A protein surface on which acidic, basic and amide side chains surround a few hydrophobic ones poses a chemical problem: a binder has to bury nonpolar area without leaving polar groups stripped of water and unpaired. The largely helical site examined here, on a cysteine desulfurase from Lactobacillaceae, was of this kind, and the binder was an antibody Fv. All structures were computed, and each outcome is a prediction of how binding would change, with no measurement behind it.

Target sequence: MAFAKENRLLGDNITYKINPSVKKFTLRDLGFNDTNAENFLYERSLDVNNPYGNGIRIKITFKNDLTGFKMSIVTGNGMQKVNIFKDEKHKSDVDQVRFILNNLIEREVIIEA

Starting design: VH: EVQLQESGPSLVKPSQTLSLTCSVTGDSNIYQIRSWIRKFPGNKLEYMGYIFPKGTIYYHPSLKSRISITRDTSKNQYYLQLNSVTTEDTATYYCASRIIIVWGAGTTVTVSS VL: DIVLTQSPATLSVTPGDSVSLSCRASQSVGGDLHWYQQKSHESPRLLIKYASIRDSGIPSRFSGSGSGTDFTLSINSVETEDFGMYFCQQSQGPNVTFGGGTKLEIK

Modelled complex:
Amino acid sequence: MAFAKENRLLGDNITYKINPSVKKFTLRDLGFNDTNAENFLYERSLDVNNPYGNGIRIKITFKNDLTGFKMSIVTGNGMQKVNIFKDEKHKSDVDQVRFILNNLIEREVIIEA
Amino acid sequence: EVQLQESGPSLVKPSQTLSLTCSVTGDSNIYQIRSWIRKFPGNKLEYMGYIFPKGTIYYHPSLKSRISITRDTSKNQYYLQLNSVTTEDTATYYCASRIIIVWGAGTTVTVSS
Amino acid sequence: DIVLTQSPATLSVTPGDSVSLSCRASQSVGGDLHWYQQKSHESPRLLIKYASIRDSGIPSRFSGSGSGTDFTLSINSVETEDFGMYFCQQSQGPNVTFGGGTKLEIK
């Protein structure tokens, strides 16, 4: 997946944009880690109550110069994208994703398009 | 300055439905979440649930079978309904906004026969 | 749910003392930890957001530190108006949780 100014998760109906006011300090404060390419990576399990369960994770990466980002929901090993929006068994994962993304909106990292 | 004011009964009988209204003034920001929080005797706080700006709702799992959060955006009001209350639902109820909480005035509800 | 454990439960001090209040999370919350003060018969008031950022209008005697699982609220030279309850809150979601509180009371 390529860096872009707008992103939508697989199966989602909400598009998100990078907020022009985003700051590197804010990303670090939110728990994004610097990568070898000096990008900013946030990765966490969506199942806070069962970290060893299905292993579904959200990954969010900002380009070092903050001109683009990418995001995906993947299996625990990171090899396959997961559509959490297509059935009810992922309801708690969807709740977690919405909370994470709305926290980024409140911190002025992204905006809802 | 945003202000949140709760209204509703101060006394509810067991097995009845608790209904509260939150009136929001001084706030034109449509991108903030709205939530209900309660404080039990003994100072335990519980985040009951929230409604996102686009209408998606999250309920605390322990309450999901008996809680309803709704809103009327034209009146800038949102509502809590808690069914089948017991004395254990006696608490001070706050409406709130944002993930970093801006608290309403609070209203104490006693559940007693 | 992420459990937040506050200690001590009660802290008895004389005005002018400096104190530290602890909040420990059962798993990392990064910097998504916030502190509130609640005085008798009042609504909670935000003191510190994102572990260390003082909210507007909060006196400089309040400060916050920590990240991950171990967080501290410090009050330099407690004033009589500071007595009350202090709560921490995590915002990792979707289940936002609070600590059990620390009561700051006059000795």

Residues were numbered sequentially along each chain, not by an antibody numbering scheme. The starting design, which could not be placed reliably on the target, was the first parent sequence, and each trial was compared with the parent sequence current at the time.

In trial 1, heavy-chain T56Y, in CDR-H2, was predicted to improve binding greatly. The Fv now took up a defined position, with the tyrosine hydrogen-bonded to target K91 and D95 and lying against V94, D95 and R98. A large ring probably covered the nonpolar parts of these helical side chains in a way threonine could not, while the hydroxyl paired with charged groups. This variant became the parent sequence.

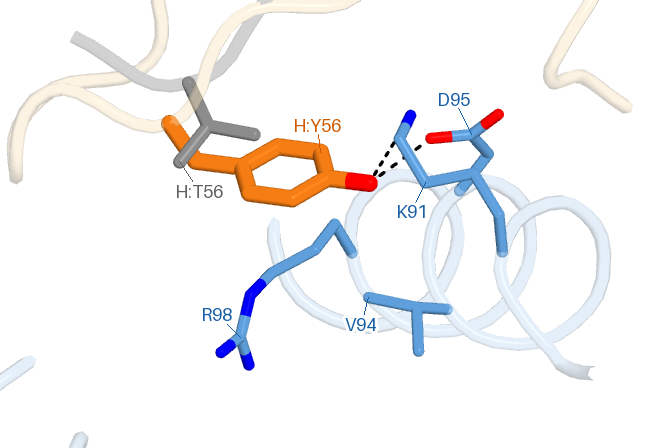
Heavy-chain T56Y with target K91, V94, D95 and R98; in the close-ups the old side chain is gray, the new one orange and the target's residues blue. In every panel, a dashed line is a polar contact in that particular model; only those that persist from model to model count as bonds in the text.

Trial 2 combined heavy-chain F52N/P53K/Y56F, all in CDR-H2, and predicted binding was reduced. Phenylalanine 56 kept the packing but lacked the hydroxyl for the bonds to target K91 and D95. Position 52 had rested on target R98 and N102, whereas asparagine only grazed N102 and E112, and lysine 53 lost proline's faint contacts. Any of these losses may have outweighed new light-chain contacts with target N103 and F99. The set was discarded.

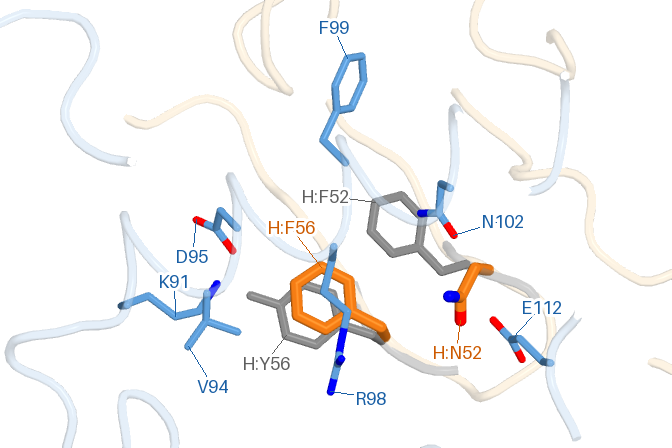
Heavy-chain Y56F and F52N with target K91, D95, R98 and N102.

With heavy-chain K54W, also in CDR-H2, trial 3 underperformed in silico by a wide margin. Tryptophan kept lysine's contacts with target I14 and E112 and added R98, but the salt bridge from heavy-chain R98 to target E106 disappeared. Removing a positive charge beside a glutamate, or crowding the interface with a bulky ring, may have been responsible. Lysine was retained.

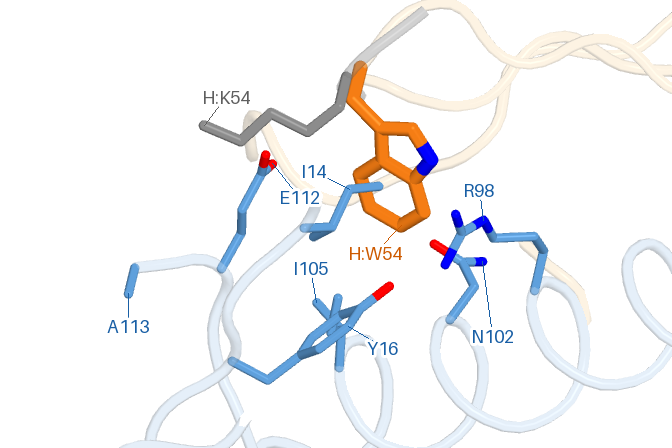
Heavy-chain K54W with target I14, R98 and E112.

Trial 4 joined heavy-chain Y56V/Y58K to light-chain Y50S and was predicted to impair binding severely. The complex no longer had a reliable arrangement. Three tyrosines had gone at once: heavy-chain Y56 from its patch around target D95, heavy-chain Y58 from D95 itself, and light-chain Y50, in CDR-L2, from target R107. Their shares could not be separated, although valine resembles the original threonine in size. The parent sequence stood.

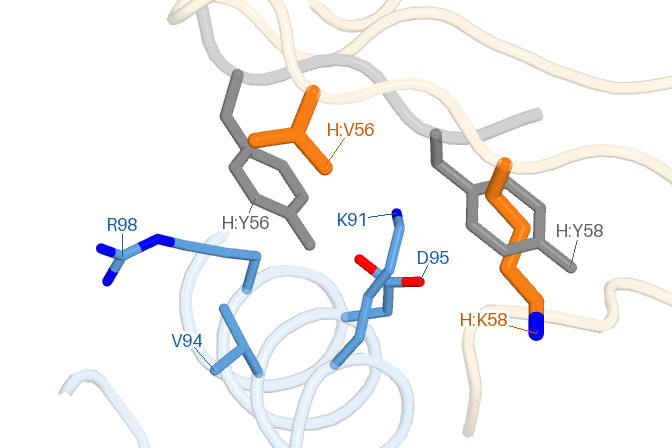
Heavy-chain Y56V and Y58K with target K91, V94, D95 and R98.

Heavy-chain Y31S and light-chain G31K, one in each CDR1, made up trial 5, and predicted binding was improved. The contacts offered little explanation. Serine only brushed target I105, against which tyrosine had packed, and light-chain position 31 had no lasting contact before or after. Light-chain Q27 did gain a hydrogen bond to the backbone of target V48, so a small adjustment in fit was possible. Both substitutions were carried forward.

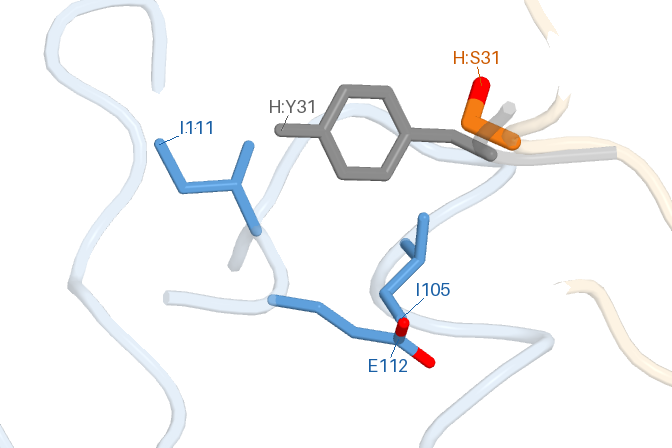
Heavy-chain Y31S with target I105, I111 and E112.

Trial 6, heavy-chain I33R with light-chain Q92F/P94V, outperformed the parent sequence in silico. In CDR-H1, isoleucine had scarcely reached target N102, whereas arginine hydrogen-bonded to N103 and formed a salt bridge with E106, which heavy-chain R98 gave up. In CDR-L3, F92 exchanged glutamine's side-chain bond to target R44 for packing and kept the backbone bonds with R44 and Q96. Light-chain V94 left target V48 for F99, stayed against D95 and Q96, and added a backbone bond with Q96, plausibly because valine has the amide hydrogen that proline lacks.

Elsewhere the light chain gained packing on target D29, L30 and V48, while heavy-chain K54 lost target I14. No single substitution could be credited, and all three entered the parent sequence.

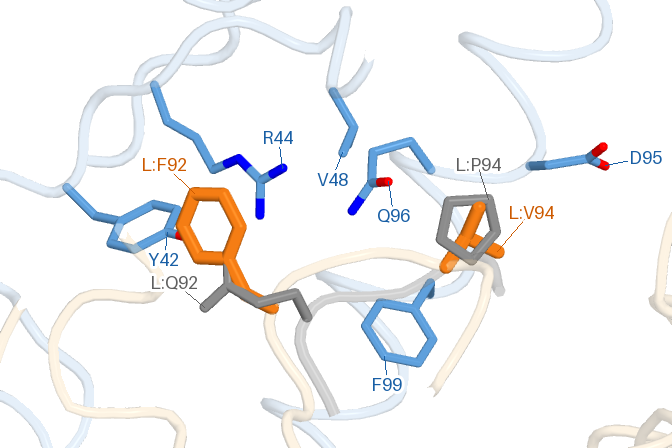
Light-chain P94V and Q92F with target R44, V48, D95, Q96 and F99.

In trial 7, light-chain S91G, in CDR-L3, sharply reduced predicted binding. Serine and glycine both made only marginal contact with target F99 and N103, and the loss of packing between heavy-chain Y56 and target V94 seemed too small to explain the result. Serine may instead have helped hold the loop in shape. It was kept.

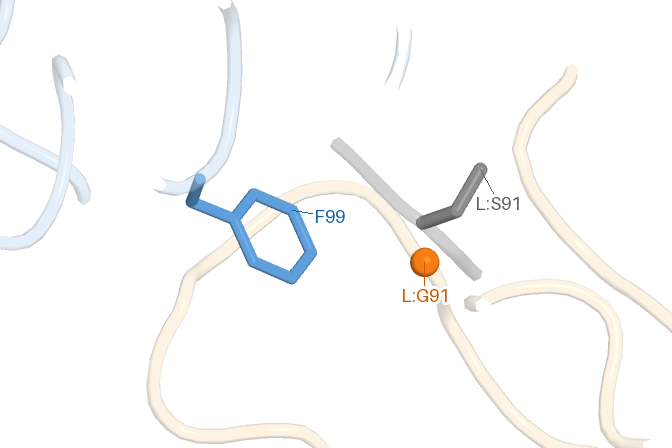
Light-chain S91G with target F99.

Predicted binding was essentially unchanged by heavy-chain Q32R/G55D/R98G in trial 8. Positions 32 and 98, in CDR-H1 and CDR-H3, remained at the fringe of target E106, and position 55, in CDR-H2, stayed clear of the target. Heavy-chain F52 lost its packing on target R98, and heavy-chain Y56 its packing on V94, without evident net cost. The set was not adopted.

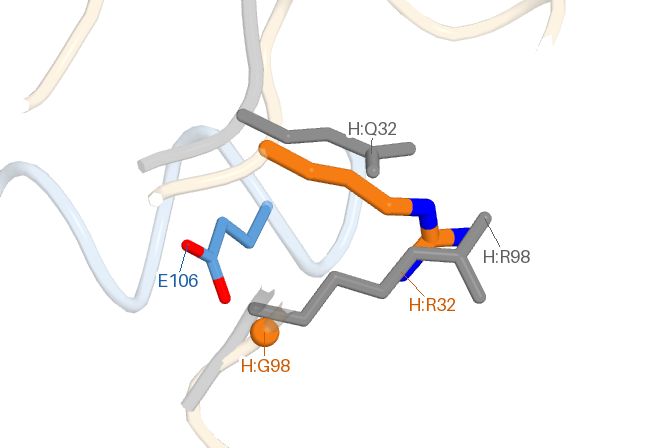
Heavy-chain R98G and Q32R with target E106.

Trial 9 introduced heavy-chain Y56D/R98F, which was predicted to impair binding greatly. Aspartate 56 lost tyrosine's packing and its hydrogen bond to target D95, leaving only a slight contact with target R98. Phenylalanine 98 remained peripheral, and heavy-chain I99 came away from target F99. A short acid replacing a ring near the acidic D95 was the likelier cause, though it was not tested alone. Neither substitution was kept.

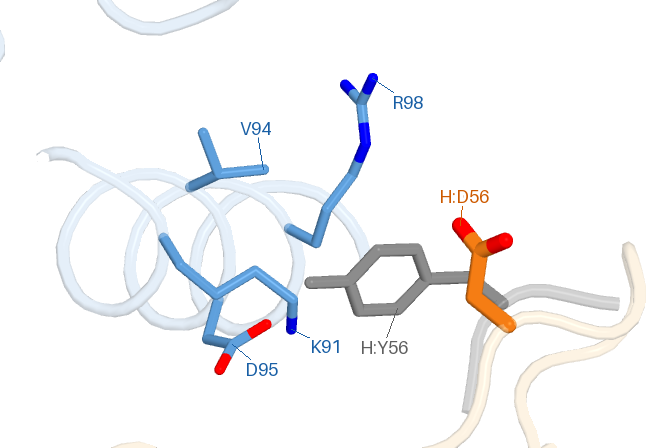
Heavy-chain Y56D with target K91, V94, D95 and R98.

For heavy-chain Y56W with light-chain Q27N/G93A, in trial 10, predicted binding was improved. Tryptophan gave up the hydrogen bond to target D95 and the contact with V94, but packed against D95, R98 and F99, suggesting that aromatic coverage could serve here without a hydroxyl. Light-chain N27, in CDR-L1, shifted from target V48 to N49, while A93 and the neighboring F92 settled against V48. The gain could have come from either chain, and this variant became the parent sequence.

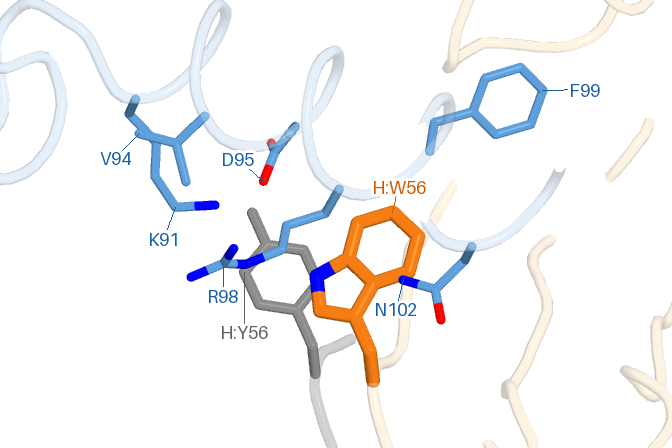
Heavy-chain Y56W with target D95, R98 and F99.

Trial 11, heavy-chain F52I/R98G with light-chain S91L, underperformed in silico. Isoleucine 52 packed on target N102 as phenylalanine had, and position 98 stayed marginal. Leucine 91 and heavy-chain R33 gained packing on target F99, but heavy-chain I99 moved from F99 to E106 and heavy-chain W56 lost target D95. Added bulk near F99 may have displaced existing contacts. The parent sequence was retained.

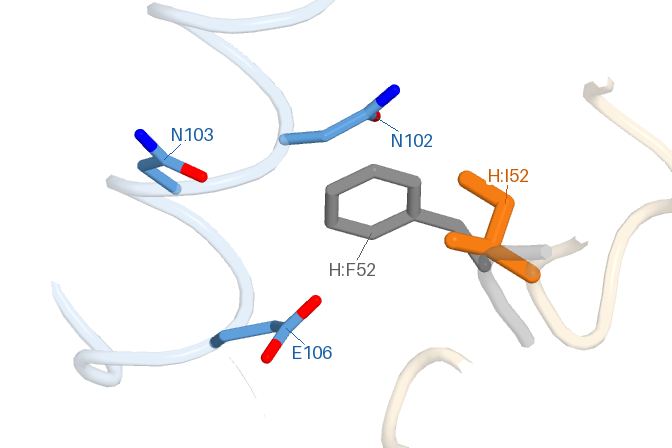
Heavy-chain F52I with target N102, N103 and E106.

Heavy-chain R98G alone, in trial 12, left predicted binding about the same. Neither arginine nor glycine did more than graze target E106, and heavy-chain I99 again moved from target F99 to E106, now joined there by heavy-chain Q32. The arginine thus appeared dispensable with heavy-chain R33 supplying the salt bridge, which pointed to F52I, S91L or both as the source of the preceding decline. The substitution was not carried forward.

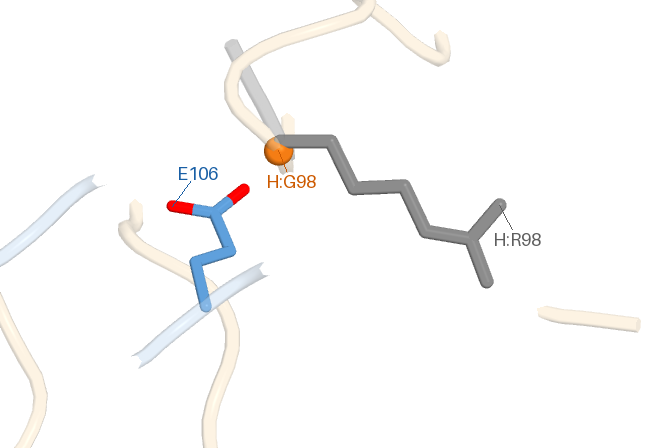
Heavy-chain R98G with target E106.

In trial 13, light-chain Y50Q/S91P was predicted to impair binding. Tyrosine 50 had packed against target L30 and R107 and hydrogen-bonded to R107, whereas glutamine made only a glancing contact with D29. Proline 91 touched the target as little as serine had, and heavy-chain I99 lost target F99. The missing ring offered a direct explanation, but proline might also have distorted CDR-L3. Both were rejected.

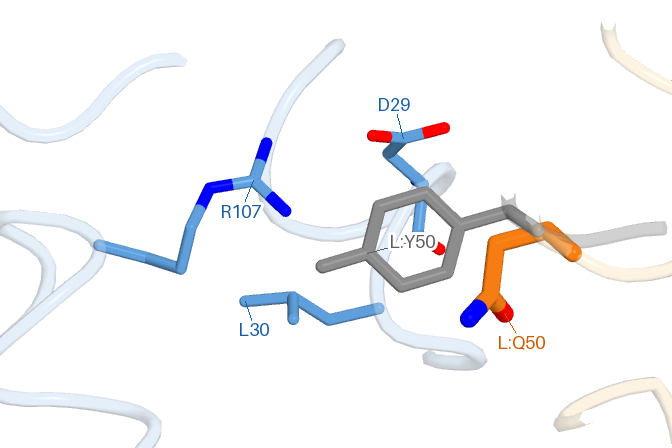
Light-chain Y50Q with target D29, L30 and R107.

Trial 14 tested light-chain I53W, in CDR-L2, with no appreciable change in predicted binding. Both side chains only skimmed target D29, so the larger ring apparently found no further surface to cover at this edge of the site. Isoleucine stayed.

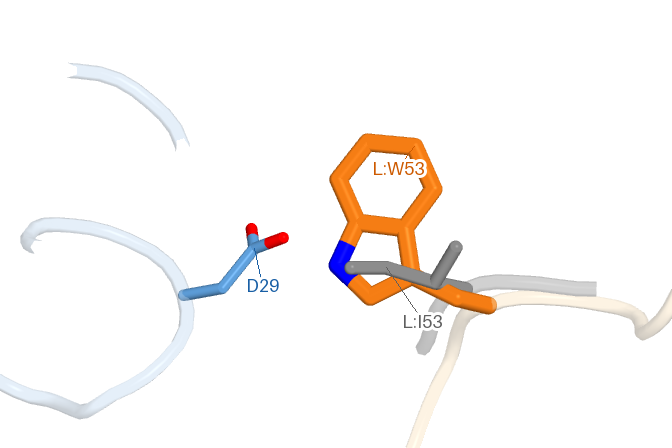
Light-chain I53W with target D29.

Light-chain V96I, in CDR-L3, performed on a par with the parent sequence in silico in trial 15. Either residue packed on target F99, and heavy-chain I99 picked up a contact with target E106. Valine evidently already provided the hydrophobic contact available here, and it was retained.

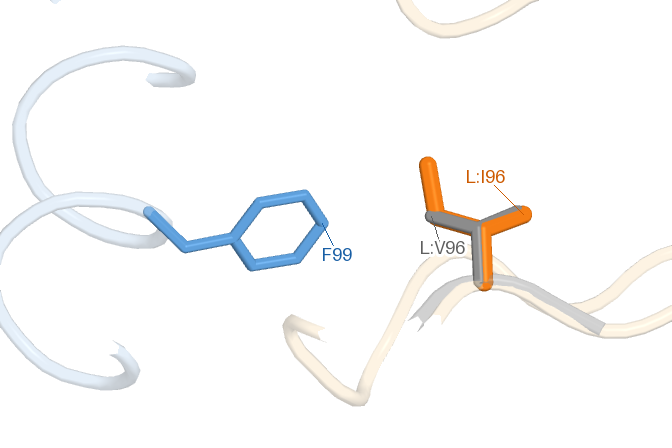
Light-chain V96I with target F99.

Trial 16 paired heavy-chain R33K/Y58R with light-chain F92Y, and predicted binding was reduced. Lysine 33 kept the positive charge but reproduced neither arginine's hydrogen bond to target N103 nor its salt bridge with E106, perhaps for lack of the longer reach and broad guanidinium group. Arginine 58 replaced packing on target D95 with a salt bridge, and tyrosine 92 made the same contacts as phenylalanine. Position 33 was therefore the leading suspect, though unproven, and the set was dropped.

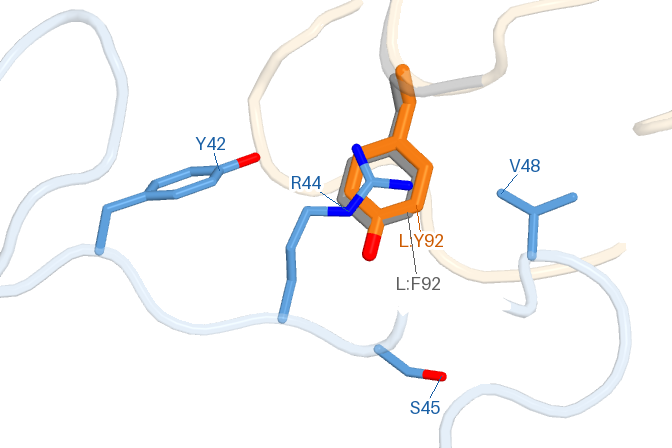
Light-chain F92Y with target Y42, R44 and V48.

Heavy-chain R33E/Y58F with light-chain A93V underperformed in silico in trial 17. Glutamate 33 put a negative charge close to target E106 where the salt bridge had been. Phenylalanine 58 still packed on target D95, and valine 93 added target Q96 to its contact with V48. The Fv shifted, restoring the salt bridge from heavy-chain R98 to E106 but costing light-chain contacts with target V48, N49 and R107. Charge repulsion was a plausible driver, and the parent sequence was left as it was.

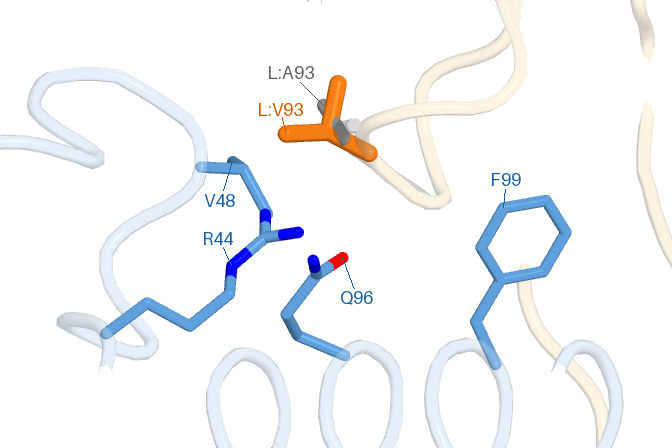
Light-chain A93V with target R44, V48, Q96 and F99.

The best design overall was that of trial 10, carrying heavy-chain Y31S/I33R/T56W and light-chain Q27N/G31K/Q92F/G93A/P94V. It was predicted to bind far better than the starting design, and its interface was modelled with confidence, although heavy-chain K64 remained near the like-charged target K91.

Final design: VH: EVQLQESGPSLVKPSQTLSLTCSVTGDSNISQRRSWIRKFPGNKLEYMGYIFPKGWIYYHPSLKSRISITRDTSKNQYYLQLNSVTTEDTATYYCASRIIIVWGAGTTVTVSS VL: DIVLTQSPATLSVTPGDSVSLSCRASNSVGKDLHWYQQKSHESPRLLIKYASIRDSGIPSRFSGSGSGTDFTLSINSVETEDFGMYFCQQSFAVNVTFGGGTKLEIK

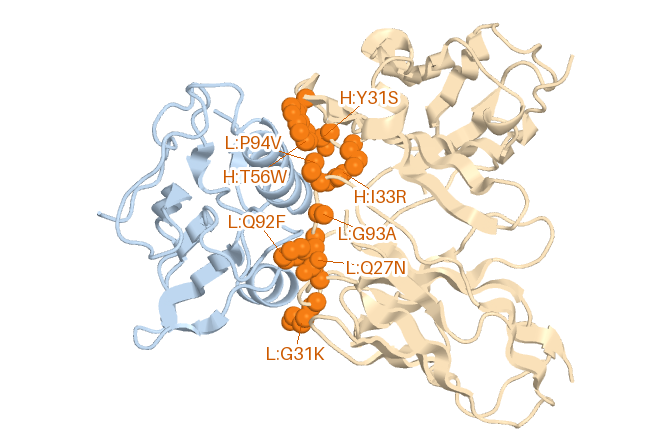
The whole final complex, with the target pale blue, the binder pale orange and the side chains that differ from the start as orange spheres.

The predictions favored a binder that covered the target helix from D95 to R107 with aromatic and aliphatic side chains and paired selected polar groups. The clearest preference was for a large aromatic residue, tyrosine or tryptophan, at heavy-chain position 56, against target D95 and R98. Target F99 was enclosed by heavy-chain Y50, W56 and I99 and light-chain V94 and V96. Arginine at heavy-chain position 33 suited target N103 and E106, and tyrosine at light-chain position 50 suited L30 and R107. Light-chain F92, A93 and V94 supplied nonpolar packing and backbone hydrogen bonds around target R44, V48 and Q96. Most of these preferences were inferred from contacts and combined substitutions.

Single substitutions argued most strongly against tryptophan for heavy-chain K54, beside target E112, and glycine for light-chain S91. Combined ones disfavored small or acidic residues at heavy-chain position 56, lysine or glutamate at heavy-chain position 33, and removal of the rings at heavy-chain position 52 and light-chain position 50. Extra bulk at light-chain positions 53 and 96 brought no predicted benefit.